An arginine in a loop of the target, a bacterial DUF433 domain-containing protein, was the centrepiece of this site: the starting nanobody pressed two side chains against it and gave it three backbone hydrogen bonds.

Target sequence: MDRQQIVTRDPEVMNGALVFAGTRVPVEILIQHLAAGDSIDKFLDDFPSVSREQTVGYLEMTLHEAEAA

Starting nanobody: EVQLLESGGGEVQPGGSLRLSCAASGFTLSSYWMSWYRQAPGKQREWVSTIYNRRYTQYAESVKGRFTISRDNAKNTLYLQMSSLRAEDTAVYYCARLDPNGPPPGSEDAYDVWGQGTLVTVKP

Co-folded model of the target and the binder:
Amino acid sequence: MDRQQIVTRDPEVMNGALVFAGTRVPVEILIQHLAAGDSIDKFLDDFPSVSREQTVGYLEMTLHEAEAA
Amino acid sequence: EVQLLESGGGEVQPGGSLRLSCAASGFTLSSYWMSWYRQAPGKQREWVSTIYNRRYTQYAESVKGRFTISRDNAKNTLYLQMSSLRAEDTAVYYCARLDPNGPPPGSEDAYDVWGQGTLVTVKP
């Protein structure tokens, strides 16, 4: 829900990539998985350090940002 | 045994091109995040590029637009295509693997397997 619980960016983490908070997993990987037709369940199986709440939260946040633009 | 073996280094004129290879054995390359690092004499090792599980790639600003990271899963091999080479690209180039599910930060110290390096020299 809170942005800071969903994503972080730190120069020391994956060369400054935007990652799911508390992980080294860039959010772009979720986008690539979904674009390839993988389910959220498949993504979470592949990257267990990321929670379902963070995954859904990121998607909801991007929708909100798109509506506000 | 888990190993990475770089090849393809050599001497090249400014503006030239080289393709580096990194053959992986003992593990499936596509299950890990793979990176190239380089180290010029007397300097700290620096990050060059990373390829993730899909066609998501990142580049250091100094090489963006000139270098392309790729992989061939059938050959279990990572590549770095270098073009428009400059004197400052002279370095030993290393490939390294990173576990996607380790804790942050995912910096140089988090890579658990490194190759021996291959030397690239760009002549003046």

Numbering runs sequentially along each chain, not by an antibody scheme. All structures and changes in binding here were computed, and none was checked by experiment.

That arginine, target Arg24, lay beside a hydrophobic patch of Met14, Val25, Pro26, Ile29 and Phe47. The binder covered the patch with Trp33 from CDR1 and Tyr52 from CDR2, while CDR3 reached from target Val13 past Arg24 to Pro48. Each candidate was built on the best design so far and compared with it.

The first candidate combined Asn53Ser and Arg54Gly in CDR2. Asn53 had only grazed target Phe47, while Arg54 formed a salt bridge with target Asp38. The predicted interface was worse than the starting one, and the swaps were dropped. No reliable pose emerged, but losing the charge pair or loosening the loop with glycine could have been responsible.

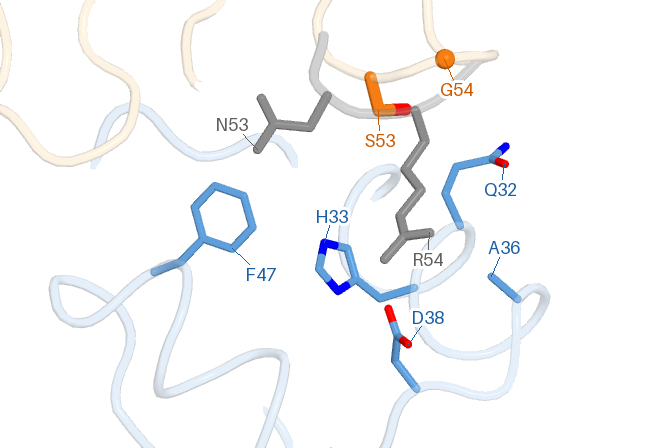
Asn53Ser and Arg54Gly are overlaid on the earlier pose near target Gln32, Asp38 and Phe47, with old side chains gray, new ones orange and target residues blue. Here and below, any dashes link polar atoms that lie close in one sampled model; the text goes by what most predictions agree on, which may be fewer bonds.

Next came Asn53Thr with Pro105Ser, which replaced a CDR3 proline resting on target Val13. The binder was predicted to bind about as before, so neither was kept. Thr53 brushed target Ile29, Ser105 hydrogen-bonded to target Arg24, and further bonds appeared to target Glu12 and Glu28. New hydrogen bonds often just replace bonds to water, which may explain the lack of gain.

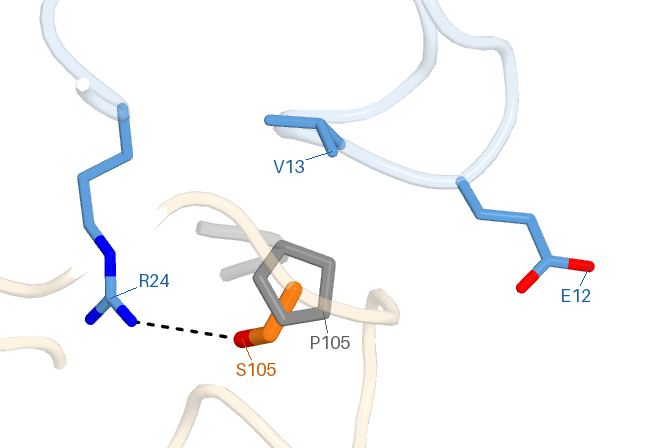
Pro105Ser is shown with target Glu12, Val13 and Arg24.

Leu98Gly and Pro104Ile changed two CDR3 contacts: Leu98 lay against target Met14 and Arg24, and Pro104 against target Gly22 and Thr23. The modelled complex held less tightly than the starting one and was set aside. Its geometry was uncertain, though glycine could have left a hollow where leucine had been.

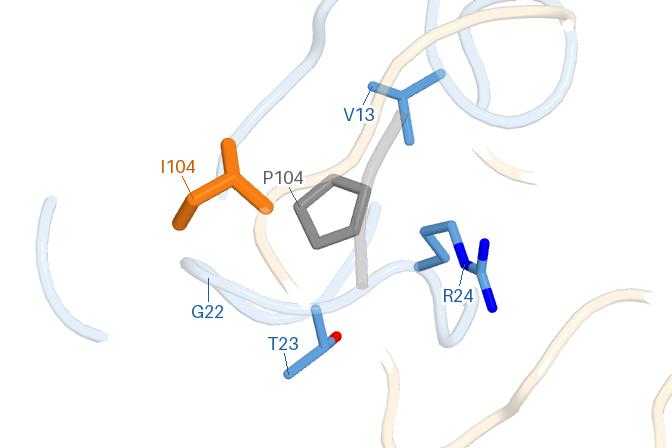
Pro104Ile is shown with target Val13, Gly22, Thr23 and Arg24.

Trp33Phe was paired with Gly106Asp. Trp33 covered the target's hydrophobic patch and Arg24, whereas Gly106 in CDR3 scarcely reached target Met14 and Arg24. The pair improved predicted binding and became the best design so far. Phe33 kept the patch but not Arg24, and Asp106 had no stable partner in this model. Binder Gly102 gained a backbone-to-backbone bond with target Arg24, and binder Pro105 met target Met14. The smaller ring may have let CDR3 settle, but neither swap was tested alone.

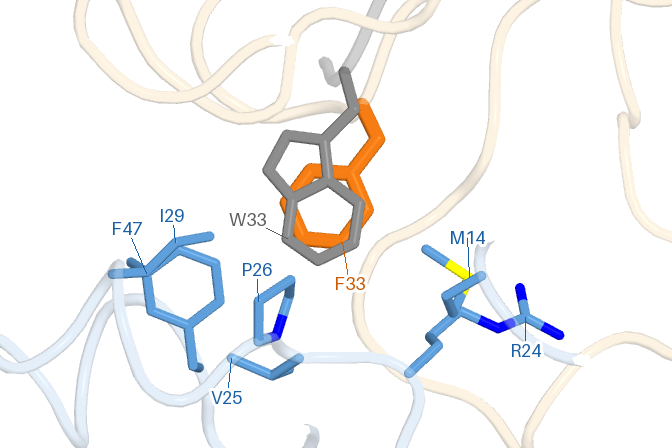
Trp33Phe is shown among target Met14, Arg24, Pro26, Ile29 and Phe47.

Tyr56Val and Asp99Leu followed. Tyr56 in CDR2 leaned on target Pro26 and Glu28, and Asp99 in CDR3 used its backbone to bond to target Arg24. With these swaps, the binder was expected to bind far less avidly, and both were discarded. There was no trustworthy pose to inspect. Valine may have lacked the ring's reach, or leucine may have disturbed the shape of CDR3.

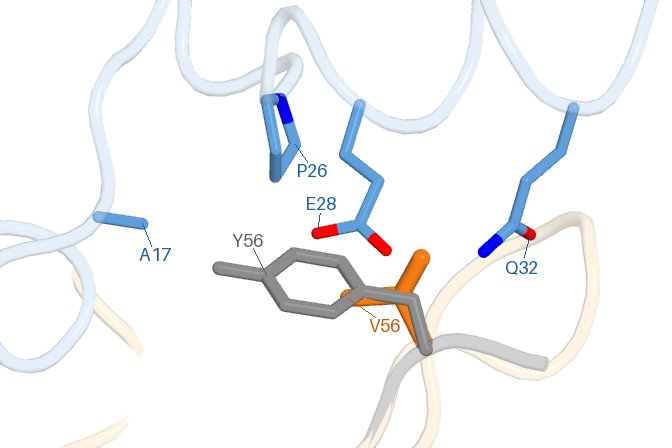
Tyr56Val is overlaid on the earlier pose beside target Pro26, Glu28 and Gln32.

Asn53Thr returned with Asn101Asp. By now Asn53 hydrogen-bonded to target Gln32, while Asn101 in CDR3 touched target Pro48 and bonded to target Ser49. The computed interface was about level with the best design so far, which stayed in place. Thr53 rested on target Phe47, and Asp101 kept Pro48 but lost the Ser49 bonds. The changes were perhaps minor, or offset each other.

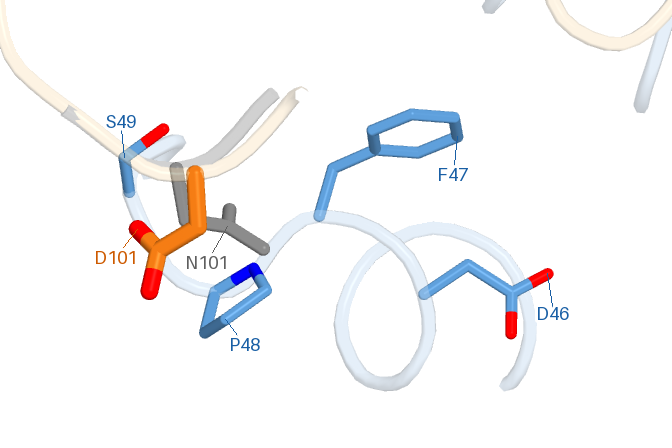
Asn101Asp is shown with target Asp46, Phe47, Pro48 and Ser49.

Another candidate joined Asn53Thr to Pro104Ile, replacing the asparagine bonded to target Gln32 and the proline on target Gly22 and Thr23. The binder was now predicted to bind far more readily, and both swaps were carried forward. Thr53 bonded to target His33 and touched Phe47. Ile104 kept the proline's contacts and added target Val13 and Arg24, while binder Phe33 also reached Arg24.

Broader nonpolar coverage by isoleucine was a plausible reason, given that Thr53 had appeared in two neutral candidates. If so, Leu98Gly or the earlier background had masked the benefit before, but no variant isolated it.

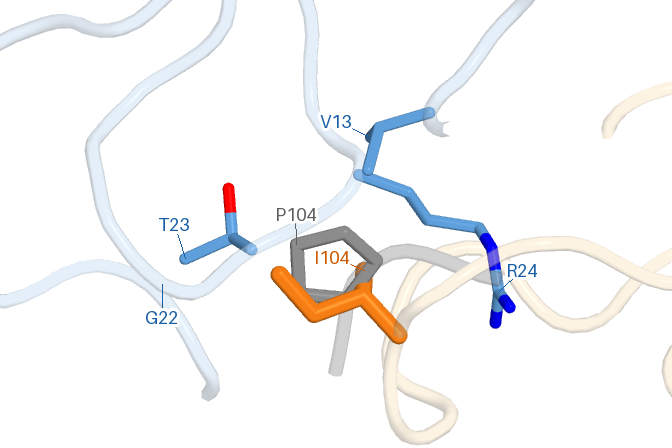
Pro104Ile is shown beside target Val13, Gly22, Thr23 and Arg24.

Arg55Asp and Pro105Ser were tried on that new base. The backbone of Arg55 in CDR2 bonded to target Gln32, and Pro105 now lay on target Glu12. The complex was modelled as less tight, so the pair was not retained. Asp55 had no lasting contact, Ser105 only skimmed target Glu12 and Arg24, and binder Tyr56 lost target Pro26 and Gln32. Binder Arg54 also came close to target Lys42, so both lost packing and charge repulsion may have contributed.

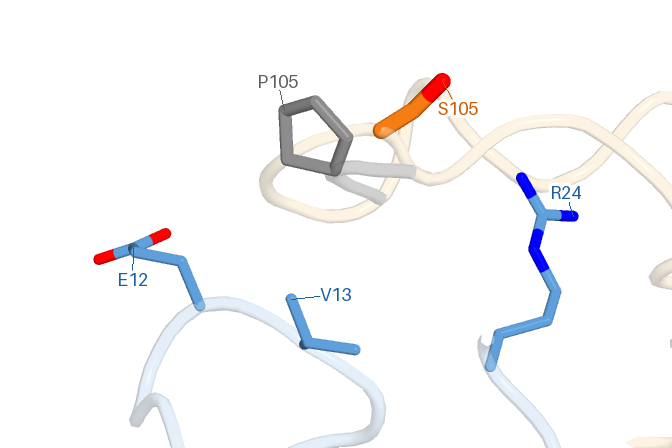
Pro105Ser is shown near target Glu12, Val13 and Arg24.

Phe33Asp came with Asp106Val. Phe33 covered the hydrophobic patch. Asp106, in the best design so far, had acquired a salt bridge to target Arg24, contact with Val13, and hydrogen bonds to the backbones of Glu12 and Met14. The swaps greatly weakened predicted binding and were rejected. No dependable pose resulted, but a charge facing nonpolar residues and a valine unable to pair with arginine were both likely liabilities.

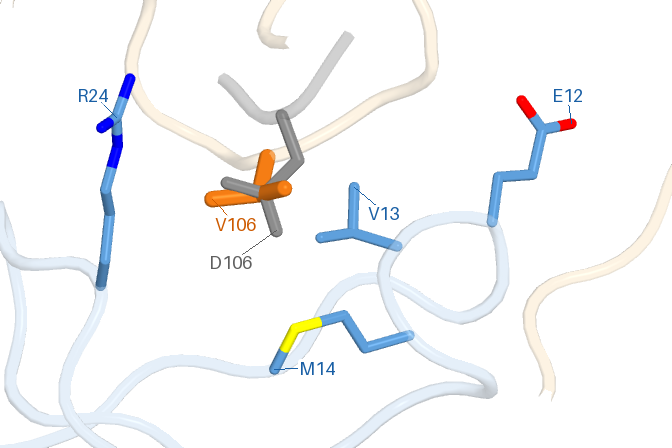
Asp106Val is shown with target Glu12, Val13, Met14 and Arg24.

Leu98Asp and Pro100Ser replaced CDR3 residues that lay on target Met14 and Arg24, and on target Phe47, respectively. With them, the binder was expected to bind much less avidly, and they were dropped. It could not be placed with confidence. As with Leu98Gly, lost nonpolar bulk may have mattered, and the nearby arginine apparently did not make up for it by attracting aspartate.

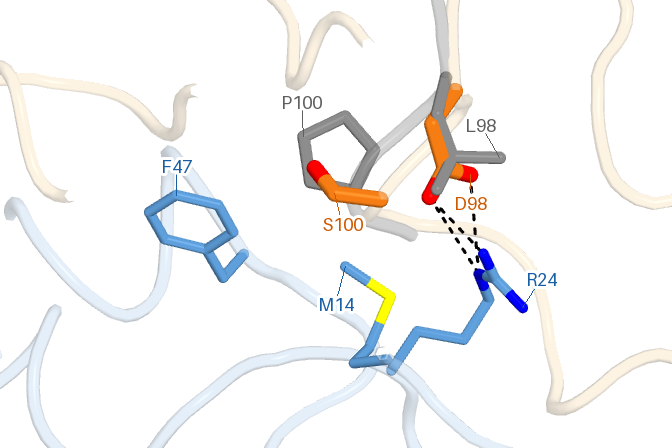
Leu98Asp and Pro100Ser are shown with target Met14, Arg24 and Phe47.

Asp106Thr and Ala110Leu changed the salt-bridging aspartate and a CDR3 alanine that just reached target Arg24. The predicted interface was far worse, leaving the best design so far unchanged. Leu110 made a backbone bond to Arg24, but Thr106 held no steady contact, and binder Arg55 and Tyr56 lost their bonds to target Gln32. One new bond probably could not replace the aspartate's network.

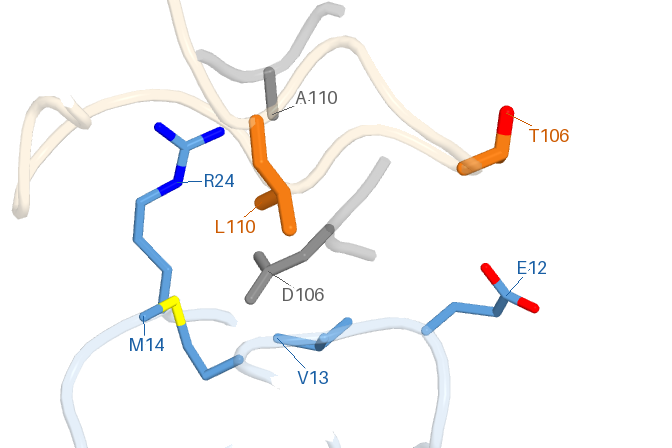
Asp106Thr and Ala110Leu are shown near target Glu12, Val13, Met14 and Arg24, with the old binder overlaid on the new pose.

Gly102Glu and Asp106Ile altered that aspartate again, plus a glycine whose backbone bonded to target Arg24. The binder was predicted to bind far less readily, and neither swap survived. Glu102 hardly met Arg24, and Ile106 found no consistent partner. An acid elsewhere in the loop seemed no substitute for Asp106, and the turn may also have needed glycine's flexibility.

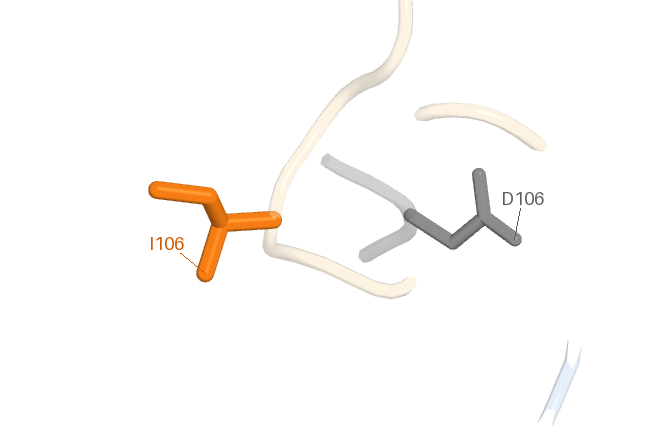
Asp106Ile is shown with the old binder overlaid on the new pose and no target residue near enough to draw.

Phe33Met was combined with Asn101Thr. Phe33 sat on the hydrophobic patch, while Asn101 lay along target Phe47, Pro48 and Ser49, bonding to Ser49 and the backbones of Asp46 and Ser49. The modelled complex was much less tight and was discarded. Without a credible pose, I could only infer that flexible methionine replaced a flat ring poorly, or that threonine could not reach the amide's partners.

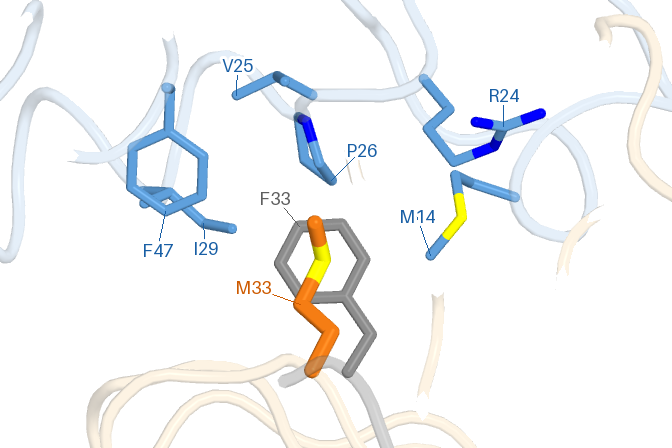
Phe33Met is shown among target Met14, Arg24, Pro26, Ile29 and Phe47.

Asn101Gly and Pro105Ser removed that same amide and the proline on target Glu12. They sharply weakened computed binding and were not kept. The pose was unresolved, but besides shedding contacts, both swaps could have made CDR3 floppier and costlier to order.

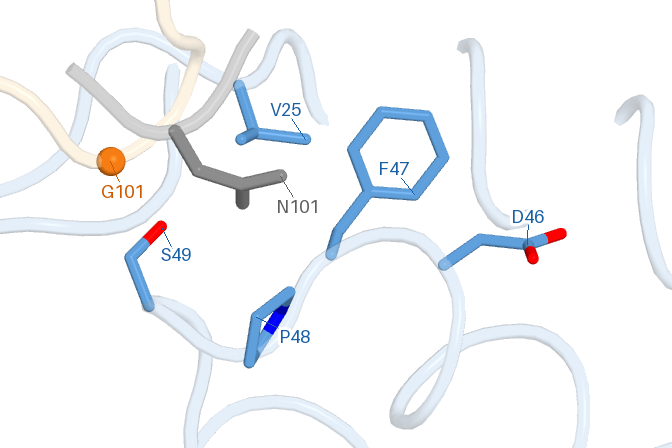
Asn101Gly is shown with target Asp46, Phe47, Pro48 and Ser49.

Phe33Trp and Ile104Pro restored two starting residues, at the hydrophobic patch and against target Val13, Gly22, Thr23 and Arg24. With these reversions, the binder was expected to bind far less avidly, so Phe33 and Ile104 stayed. No clear pose explained it, but the result suggested that at least one of the two had contributed to the earlier gains.

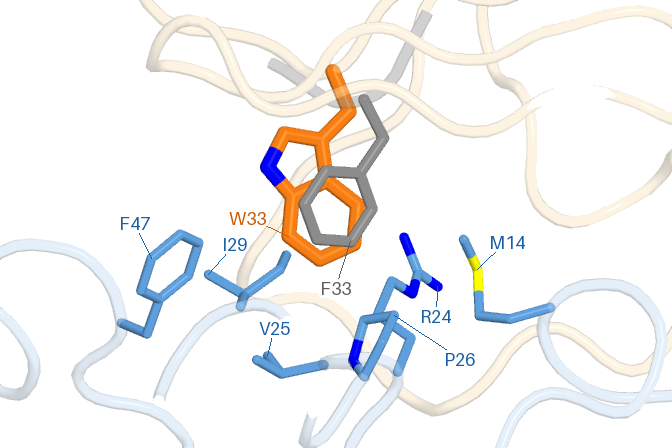
Phe33Trp is shown among target Met14, Arg24, Pro26, Ile29 and Phe47.

Tyr52Ile was paired with Arg55Asp in CDR2. Tyr52 touched target Met14, Pro26 and Ile29, and Arg55 had its backbone bond to target Gln32. The predicted interface was better than that of the best design so far, and both swaps were kept. Ile52 met the same three residues, while Asp55 only brushed target Glu28 and Gln32. Binder Thr53 traded target His33 and Phe47 for Ile29 and a hydrogen bond to Gln32, and binder Phe33 lost target Val25. The smaller isoleucine may have let CDR2 reseat. Since Arg55Asp had also appeared in a losing candidate, its role remained unclear.

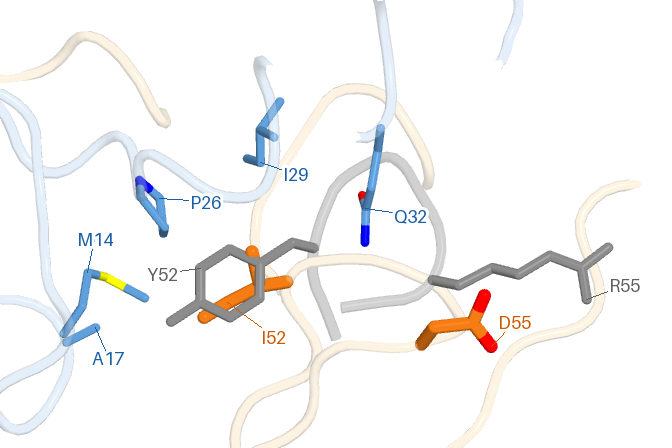
Tyr52Ile and Arg55Asp are shown with target Met14, Pro26, Ile29 and Gln32.

That candidate was the best overall. It carried Trp33Phe, Tyr52Ile, Asn53Thr, Arg55Asp, Pro104Ile and Gly106Asp, had a confidently modelled interface, and was predicted to bind far better than the start.

Final nanobody: EVQLLESGGGEVQPGGSLRLSCAASGFTLSSYFMSWYRQAPGKQREWVSTIITRDYTQYAESVKGRFTISRDNAKNTLYLQMSSLRAEDTAVYYCARLDPNGPIPDSEDAYDVWGQGTLVTVKP

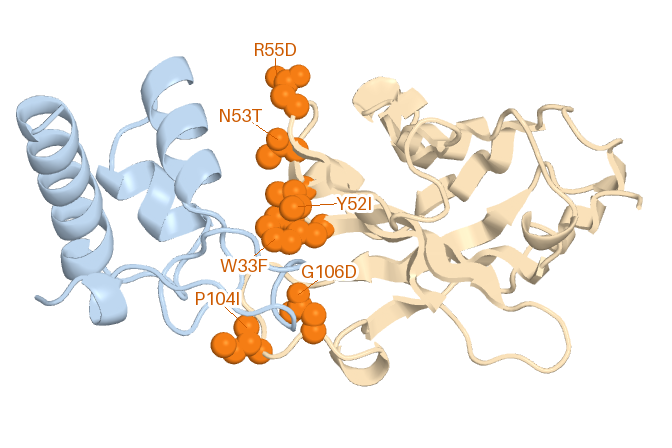
The whole final complex is shown with the target pale blue, the binder pale orange and the side chains that differ from the start as orange spheres.

The predictions favored covering the target's hydrophobic patch with phenylalanine at binder position 33 and isoleucine at 52, flanked by Thr53, aromatic Tyr56 and nonpolar Pro100. Around target Arg24, they favored aliphatic bulk at binder positions 98 and 104, backbone hydrogen bonds from 99, 102 and 103, and an aspartate at 106 for the salt bridge. Binder Asn101 suited the target stretch from Asp46 to Ser49, although aspartate was tolerated there in one pairing.

They disfavored candidates that put acids at binder positions 33, 98 or 102, methionine or tryptophan in place of Phe33, or glycine in place of a contacting side chain, as well as every candidate that replaced Asp106. Because all swaps came in pairs, these single-position preferences remained inferences.